Interviewer: A glutamine at the very end of the target chain sits in this site. What surrounds it?

Designer: Strands and neighboring helices of a DUF3887 domain-containing protein from Bacteroidota. Our binder is a nanobody. Every complex here is a model, and every binding outcome a prediction drawn from it.

Interviewer: The target sequence is: MKKYGLQLILFTGLIFTLTQCQSAKKGEEFVNGFFIAIMNQNYEKAVDMIDLPAIGNSTDILQQVQLIGNNPINGQLKRFKKGMGFNTNIKNGVTTVELDYKLTYENGENVVHVVTRDKGDGFKIVSVQ

The starting nanobody is: QVQLVESGGGLVQAGGSLRLSCAASGFTDSIRSTRWYRQAPGKEREWVAAIFSSSGSTYYADSVKGRFTISRDNAKNTVYLQMNSLKPEDTAVYYCNVGTSGGMSLFPGYWGQGTQVTVSA

A model of the two together, with the target as the first chain:
């Protein structure tokens, strides 16, 4: 077995890992921007960050986004923090980043799972659960 | 017909344990998240724990961290909440809540009927 063959395998594994980290960071920055827009009450901007075809035929998307920012049970969103877990998948030129976020409200807390996807023309939110 | 059925509640002495179950049926979309909430008399409903299907990640409210464990049995399509070292402050109706892969479910719309947990001093 040639010693440079093992080194090539290790090098390509490192490049793959670095690409996954860069994609996760870009996805995180996009999702941070989404929650920042909501906290600034810029709900139209937050809606523009959502992939509406991926969400389906909901006429209440603006209301859903407003409820993330201020809801009857928890009150106003005060801060957010990315959780420890994330997952990044790059396949056929499509980057999918899944992130968990802790949301802290006036009267409570929750954790949401966010999926954002870049099909080559920038990230969009495809799920918030 | 989508159904979520909580079970496993009851009366237990402080320091005791209970295991709650949330059995899901009738879902056409993949279940992506399951949360437990609780509501004590005269209080707002509060989040307790969450499990996400894709990552398997689990999260807990500070008040239950270290005492409660959320888990999933994929074969039974059931999520559990193991509650140890129970305190009178844990007395509440416990609800499970499910989010799916279909559409944006920012506050998941599928709730069970709840199961009562009563912890006596």
């Amino acid at each position: 077995m040639k010693k440079y063959g093992l080194q090539l395998i290790l090098f390509t594994g490192l490049i793959f890992t670095l690409t996954q980290c860069q994609s996760a960071k870009k996805g995180e920055e996009f999702v941070n921007g989404f929650f920042i827009a909501i906290m600034n009450q810029n709900y139209e901007k937050a809606v523009d960050m959502i992939d509406l075809p991926a969400i389906g035929n909901s006429t209440d998307i603006l209301q859903q986004v407003q409820l993330i920012g201020n809801n009857p049970i928890n009150g106003q969103l005060k801060r957010f923090k990315k959780g420890m877990g994330f997952n990044t998948n790059i396949k056929n030129g499509v980057t999918t980043v899944e992130l968990d976020y802790k949301l802290t409200y006036e009267n409570g807390e929750n954790v949401v799972h966010v999926v954002t996807r870049d099909k080559g023309d920038g990230f969009k939110i495809v799920s918030v659960q | 017909q989508v159904q979520l059925v909580e079970s496993g509640g009851g009366l237990v002495q402080a320091g005791g344990s209970l295991r709650l179950s949330c059995a899901a049926s009738g879902f056409t979309d993949s279940i992506r998240s399951t949360r437990w909430y609780r509501q004590a008399p005269g209080k707002e409903r509060e989040w307790v724990a969450a499990i996400f299907s894709s990552s398997g990640s689990t999260y807990y409210a500070d008040s239950v961290k270290g005492r409660f464990t959320i888990s999933r049995d994929n074969a039974k399509n059931t999520v559990y909440l193991q509650m140890n070292s129970l305190k009178p402050e844990d007395t509440a109706v416990y609800y499970c809540n499910v989010g799916t892969s279909g559409g944006m479910s920012l506050f998941p719309g599928y709730w069970g009927q709840g199961t009562q947990v009563t912890v006596s001093a």

Numbering runs sequentially along each chain, and the parent is the best design so far. What about the binder mutation L106N, in CDR3?

Designer: L106 rests against target Q64, I68 and V128. The mutant comes out ahead in the prediction and becomes the parent. Asparagine lies against the target's terminal Q129 instead, perhaps a better neighbor for a polar side chain.

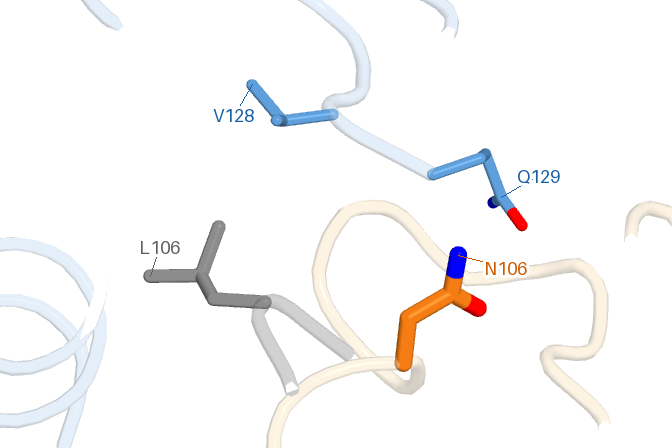
L106N near target V128 and Q129, with the old binder laid onto the new pose; old side chain gray, new orange, target blue. The close-ups each come from a single predicted structure, whose polar contacts are dashed; the text goes by what most predictions agree on, which may be fewer bonds.

Interviewer: And F52Y/T100L?

Designer: CDR2's F52 covers target V111, V112 and H113, while the backbone of CDR3's T100 hydrogen-bonds to Q129. The pair is strongly disfavored by the calculation. No reliable pose emerges, so the cause is unclear.

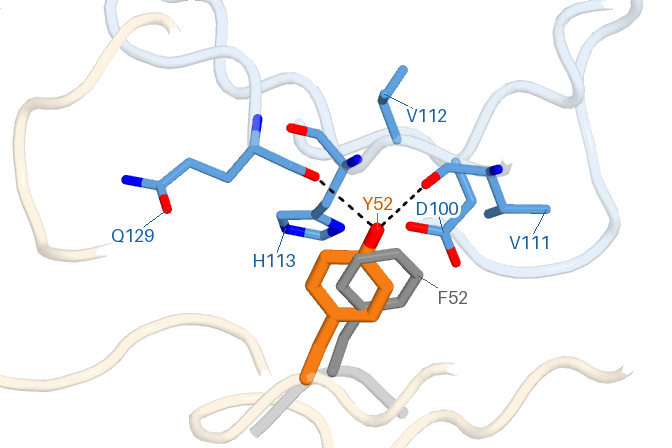
F52Y with target D100, V111, V112, H113 and Q129.

Interviewer: What does R32S/M104H do?

Designer: CDR1's R32 leans on target Q129, and CDR3's M104 on I50, Q64 and V128. This is a far poorer predicted binder, with no settled placement. Polar histidine may suit that largely greasy pocket badly, though either mutation could be responsible.

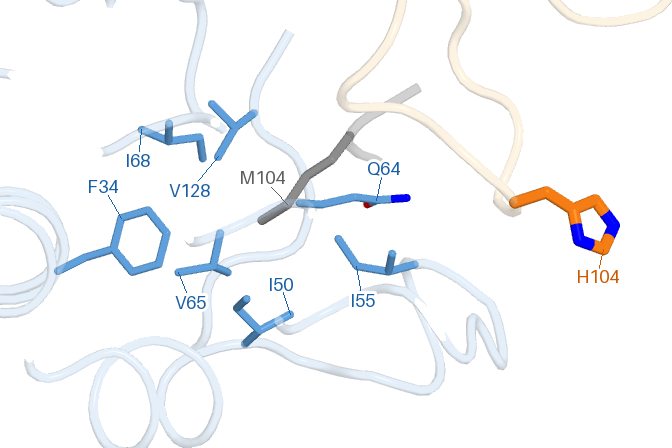
M104H laid onto the parent's pose, near target I50, I55, Q64 and V128.

Interviewer: Y59I, on its own?

Designer: CDR2's Y59 hydrogen-bonds to target D100 and lies against it and V111. Replacing it is predicted to diminish binding sharply. Isoleucine only touches D100, suggesting that the hydroxyl, the ring's reach or both matter.

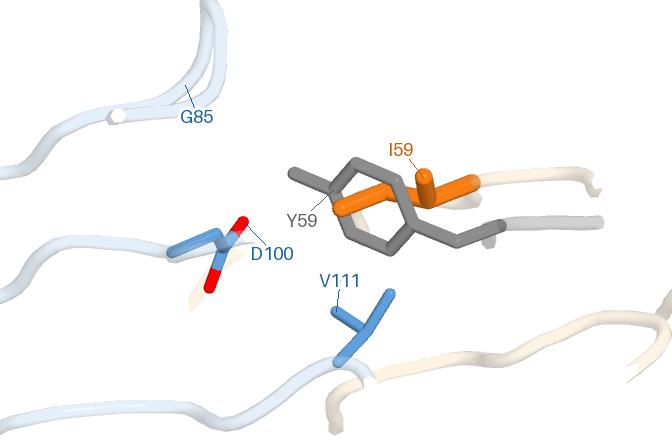
Y59I with target G85, D100 and V111.

Interviewer: Suppose the round is F52Y/Y59H.

Designer: Those are the two rings flanking target V111. The design falls far behind in the prediction. Y52 gains hydrogen bonds to the target backbone, but H59 loses the one to D100. That loss may contribute, although neither mutation is isolated.

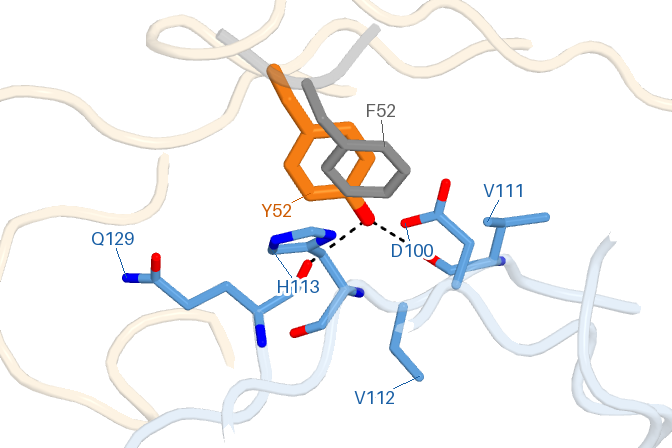
F52Y alongside target V111, H113 and Q129.

Interviewer: How does S55N/M104F fare?

Designer: CDR2's S55 grazes target D100, and M104 occupies the pocket by I50 and V128. Together they are predicted to be beneficial, and both carry forward. N55 remains marginal, while F104 reaches target F34, I50, I55, I61, I68 and I125 through V128, pairing backbones with V128. Fuller hydrophobic filling is a plausible explanation, though untested alone.

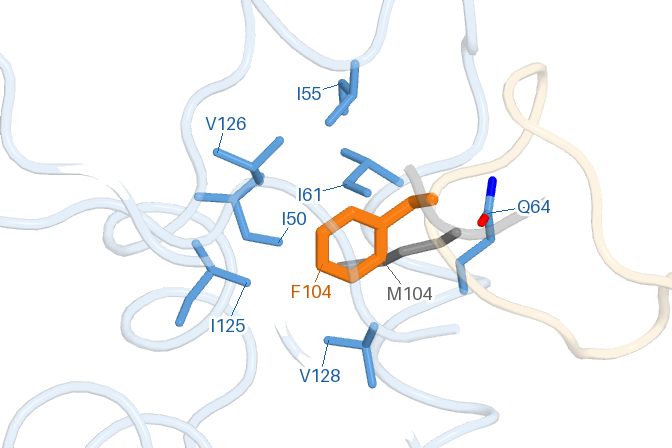
M104F among target I50, I55, I61, I125, V126 and V128.

Interviewer: Next is R35Y/G103P.

Designer: CDR1's R35 hydrogen-bonds to target N110 and the backbones of V111 and Q129; the backbone of CDR3's G103 also bonds to Q129. The calculation heavily disfavors this pair. Tyrosine keeps the backbone bonds but loses N110, and proline shifts toward target I55, S127 and V128. Losing the charge or stiffening the loop could each be costly.

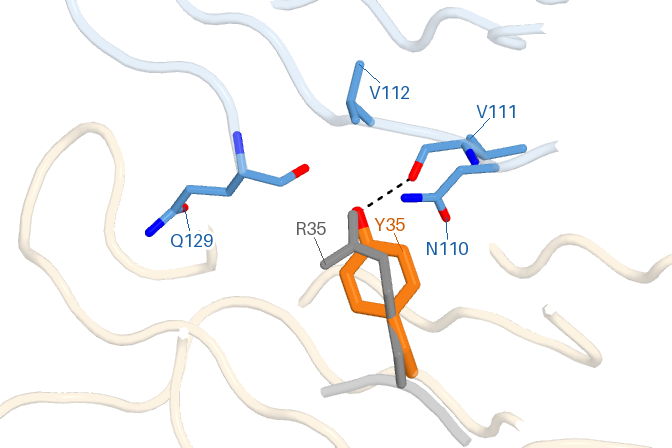
R35Y with target N110, V111, V112 and Q129.

Interviewer: What about S33R/F104V?

Designer: CDR1's S33 hydrogen-bonds to target Q129, and F104 fills the pocket. The result is a poorer predicted binder. Arginine touches Q129 without that bond, while valine reaches only I50, I61 and V128, probably leaving space unfilled.

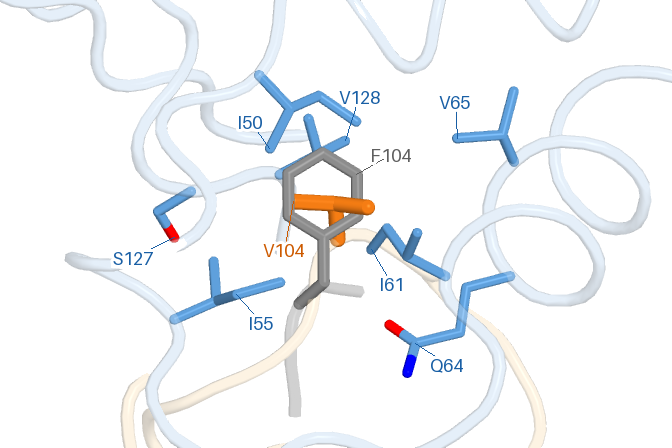
F104V near target I50, I61 and V128.

Interviewer: And F52W/F107M?

Designer: F52 contacts target D100 and V111 through H113; CDR3's F107 contacts L67, N71, P72 and I73. The combination is predicted to be deleterious. Tryptophan adds a hydrogen bond to D100, but binder S54 loses its bond to H113, and methionine retains only I73. Those losses may outweigh the gain.

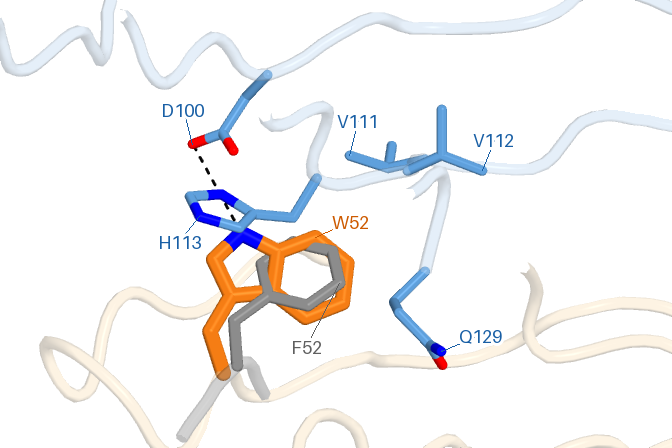
F52W with target D100, V111, V112 and H113.

Interviewer: Where does N55L/F107L land?

Designer: N55 only brushes target D100 and H113, and F107 spans L67 and N71 through I73. These mutations are predicted to boost binding, giving a new parent. L55 settles against target G85, F86 and H113. L107 meets L67 and I68, its backbone bonding to Q64. Binder S54 and S57 gain hydrogen bonds to E98 and D100, so both loops may sit better.

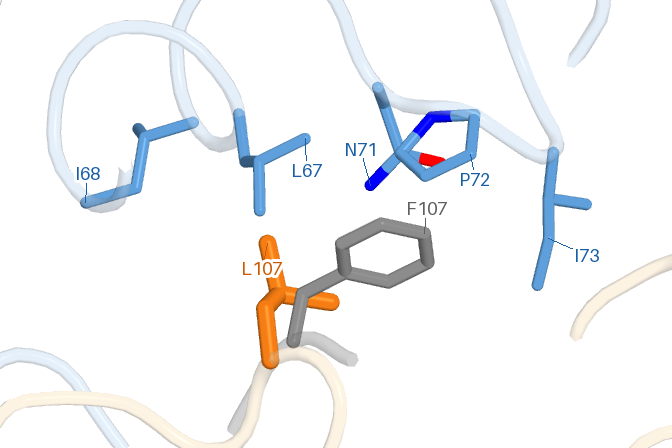
F107L with target L67, I68, N71, P72 and I73.

Interviewer: R35G by itself?

Designer: R35 links target N110 with the V111 and Q129 backbones. The mutant comes out far behind in the prediction. Glycine makes no lasting contact, and binder S33 also loses its bond to Q129, suggesting that arginine organizes this polar patch.

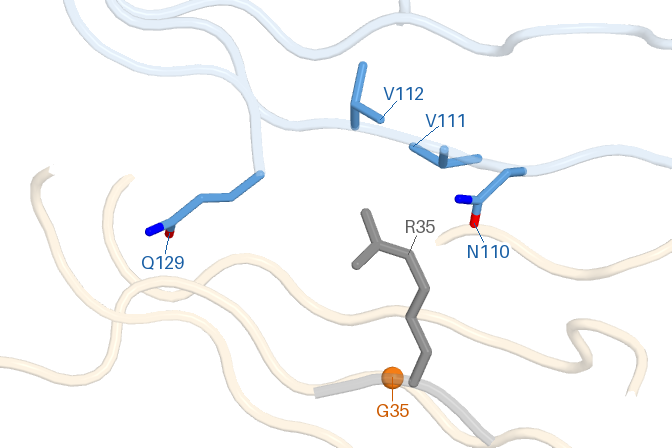
R35G with target N110, V111, V112 and Q129.

Interviewer: What happens with S57R/S105M?

Designer: CDR2's S57 hydrogen-bonds to target D100, and CDR3's S105 to Q64. The calculation disfavors the change. Arginine forms a salt bridge with D100 and methionine touches Q64 and I68, but binder S33 loses Q129. The bulkier side chains may disturb the fit.

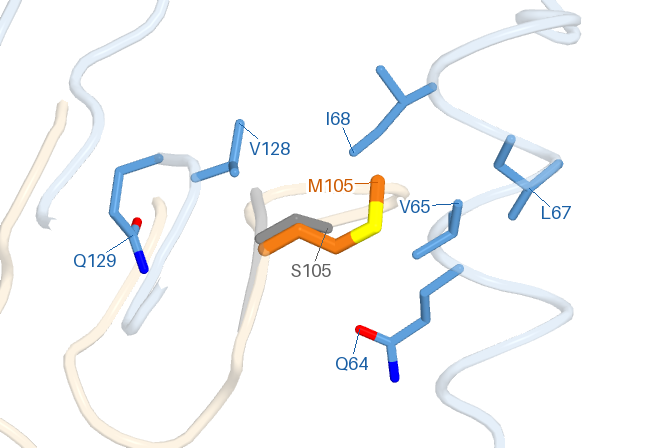
S105M near target Q64, L67 and I68.

Interviewer: Then L55H/F104T?

Designer: Binder L55 lies on target G85, F86 and H113, and F104 sits in the hydrophobic pocket. Predicted binding is greatly diminished. There is no dependable pose to inspect, but making both sites more polar plausibly sacrifices hydrophobic packing.

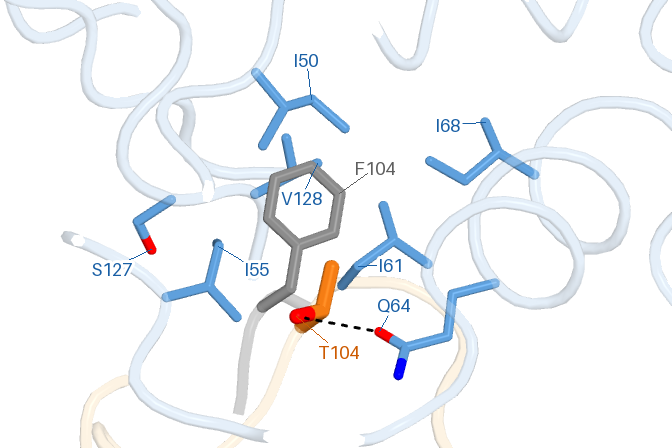
F104T near target I50, I55, I61 and V128.

Interviewer: How about S33E/S57P?

Designer: These serines hydrogen-bond to target Q129 and D100, respectively. The pair is predicted to be strongly deleterious. Both bonds vanish, with glutamate touching H113 and proline G85. Glutamate might also be repelled by the target's terminal carboxylate.

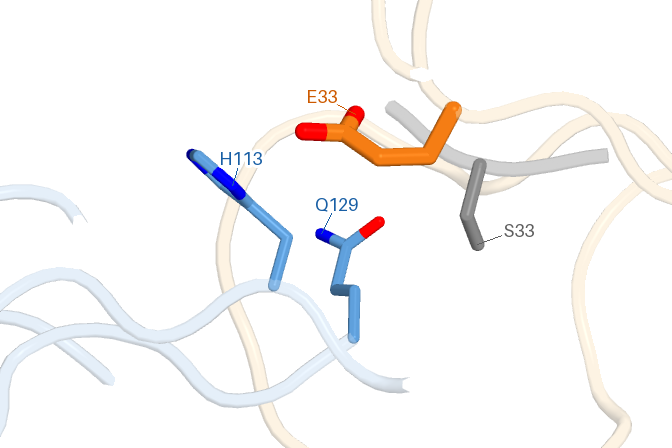
S33E with target H113 and Q129.

Interviewer: And R35T/Y59V?

Designer: R35 bonds to target N110, V111 and Q129; Y59 bonds to D100 and the G85 backbone, and covers V111. This variant is a much poorer predicted binder. Threonine holds no stable contact and valine keeps only V111. Both seem too short, consistent with the single mutations at these positions.

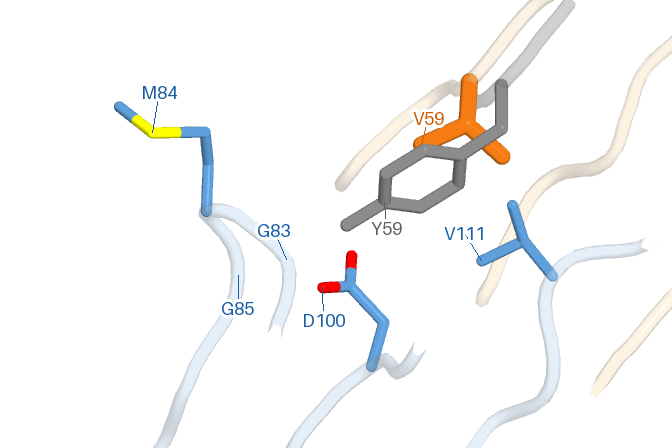
Y59V with target G83, M84, G85, D100 and V111.

Interviewer: Which design is best overall?

Designer: The one carrying S55L/M104F/L106N/F107L, a far better predicted binder than the start, with a confidently modeled interface.

Its sequence is: QVQLVESGGGLVQAGGSLRLSCAASGFTDSIRSTRWYRQAPGKEREWVAAIFSSLGSTYYADSVKGRFTISRDNAKNTVYLQMNSLKPEDTAVYYCNVGTSGGFSNLPGYWGQGTQVTVSA

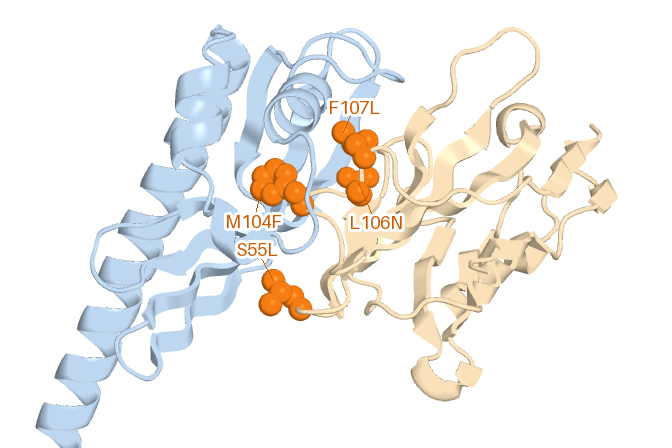
The final complex, target pale blue and binder pale orange, with side chains that differ from the start as orange spheres.

Interviewer: So what does this target want?

Designer: The predictions favor arginine at binder position 35, bonding to target N110 and the V111 and Q129 backbones, and tyrosine at 59, reaching D100. Single replacements support both. They also favor asparagine over leucine at 106, beside Q129.

Evidence from paired mutations points to a large hydrophobic ring at 104 for the pocket around target I50, I61 and V128, phenylalanine at 52 over V111 through H113, leucines at 55 and 107, and small hydrogen-bonding serines at 33, 57 and 105.

The calculations argue against shortening binder residues 35 or 59, putting small or polar residues at 104, or assuming that an extra hydrogen bond or salt bridge will repay the contacts it displaces.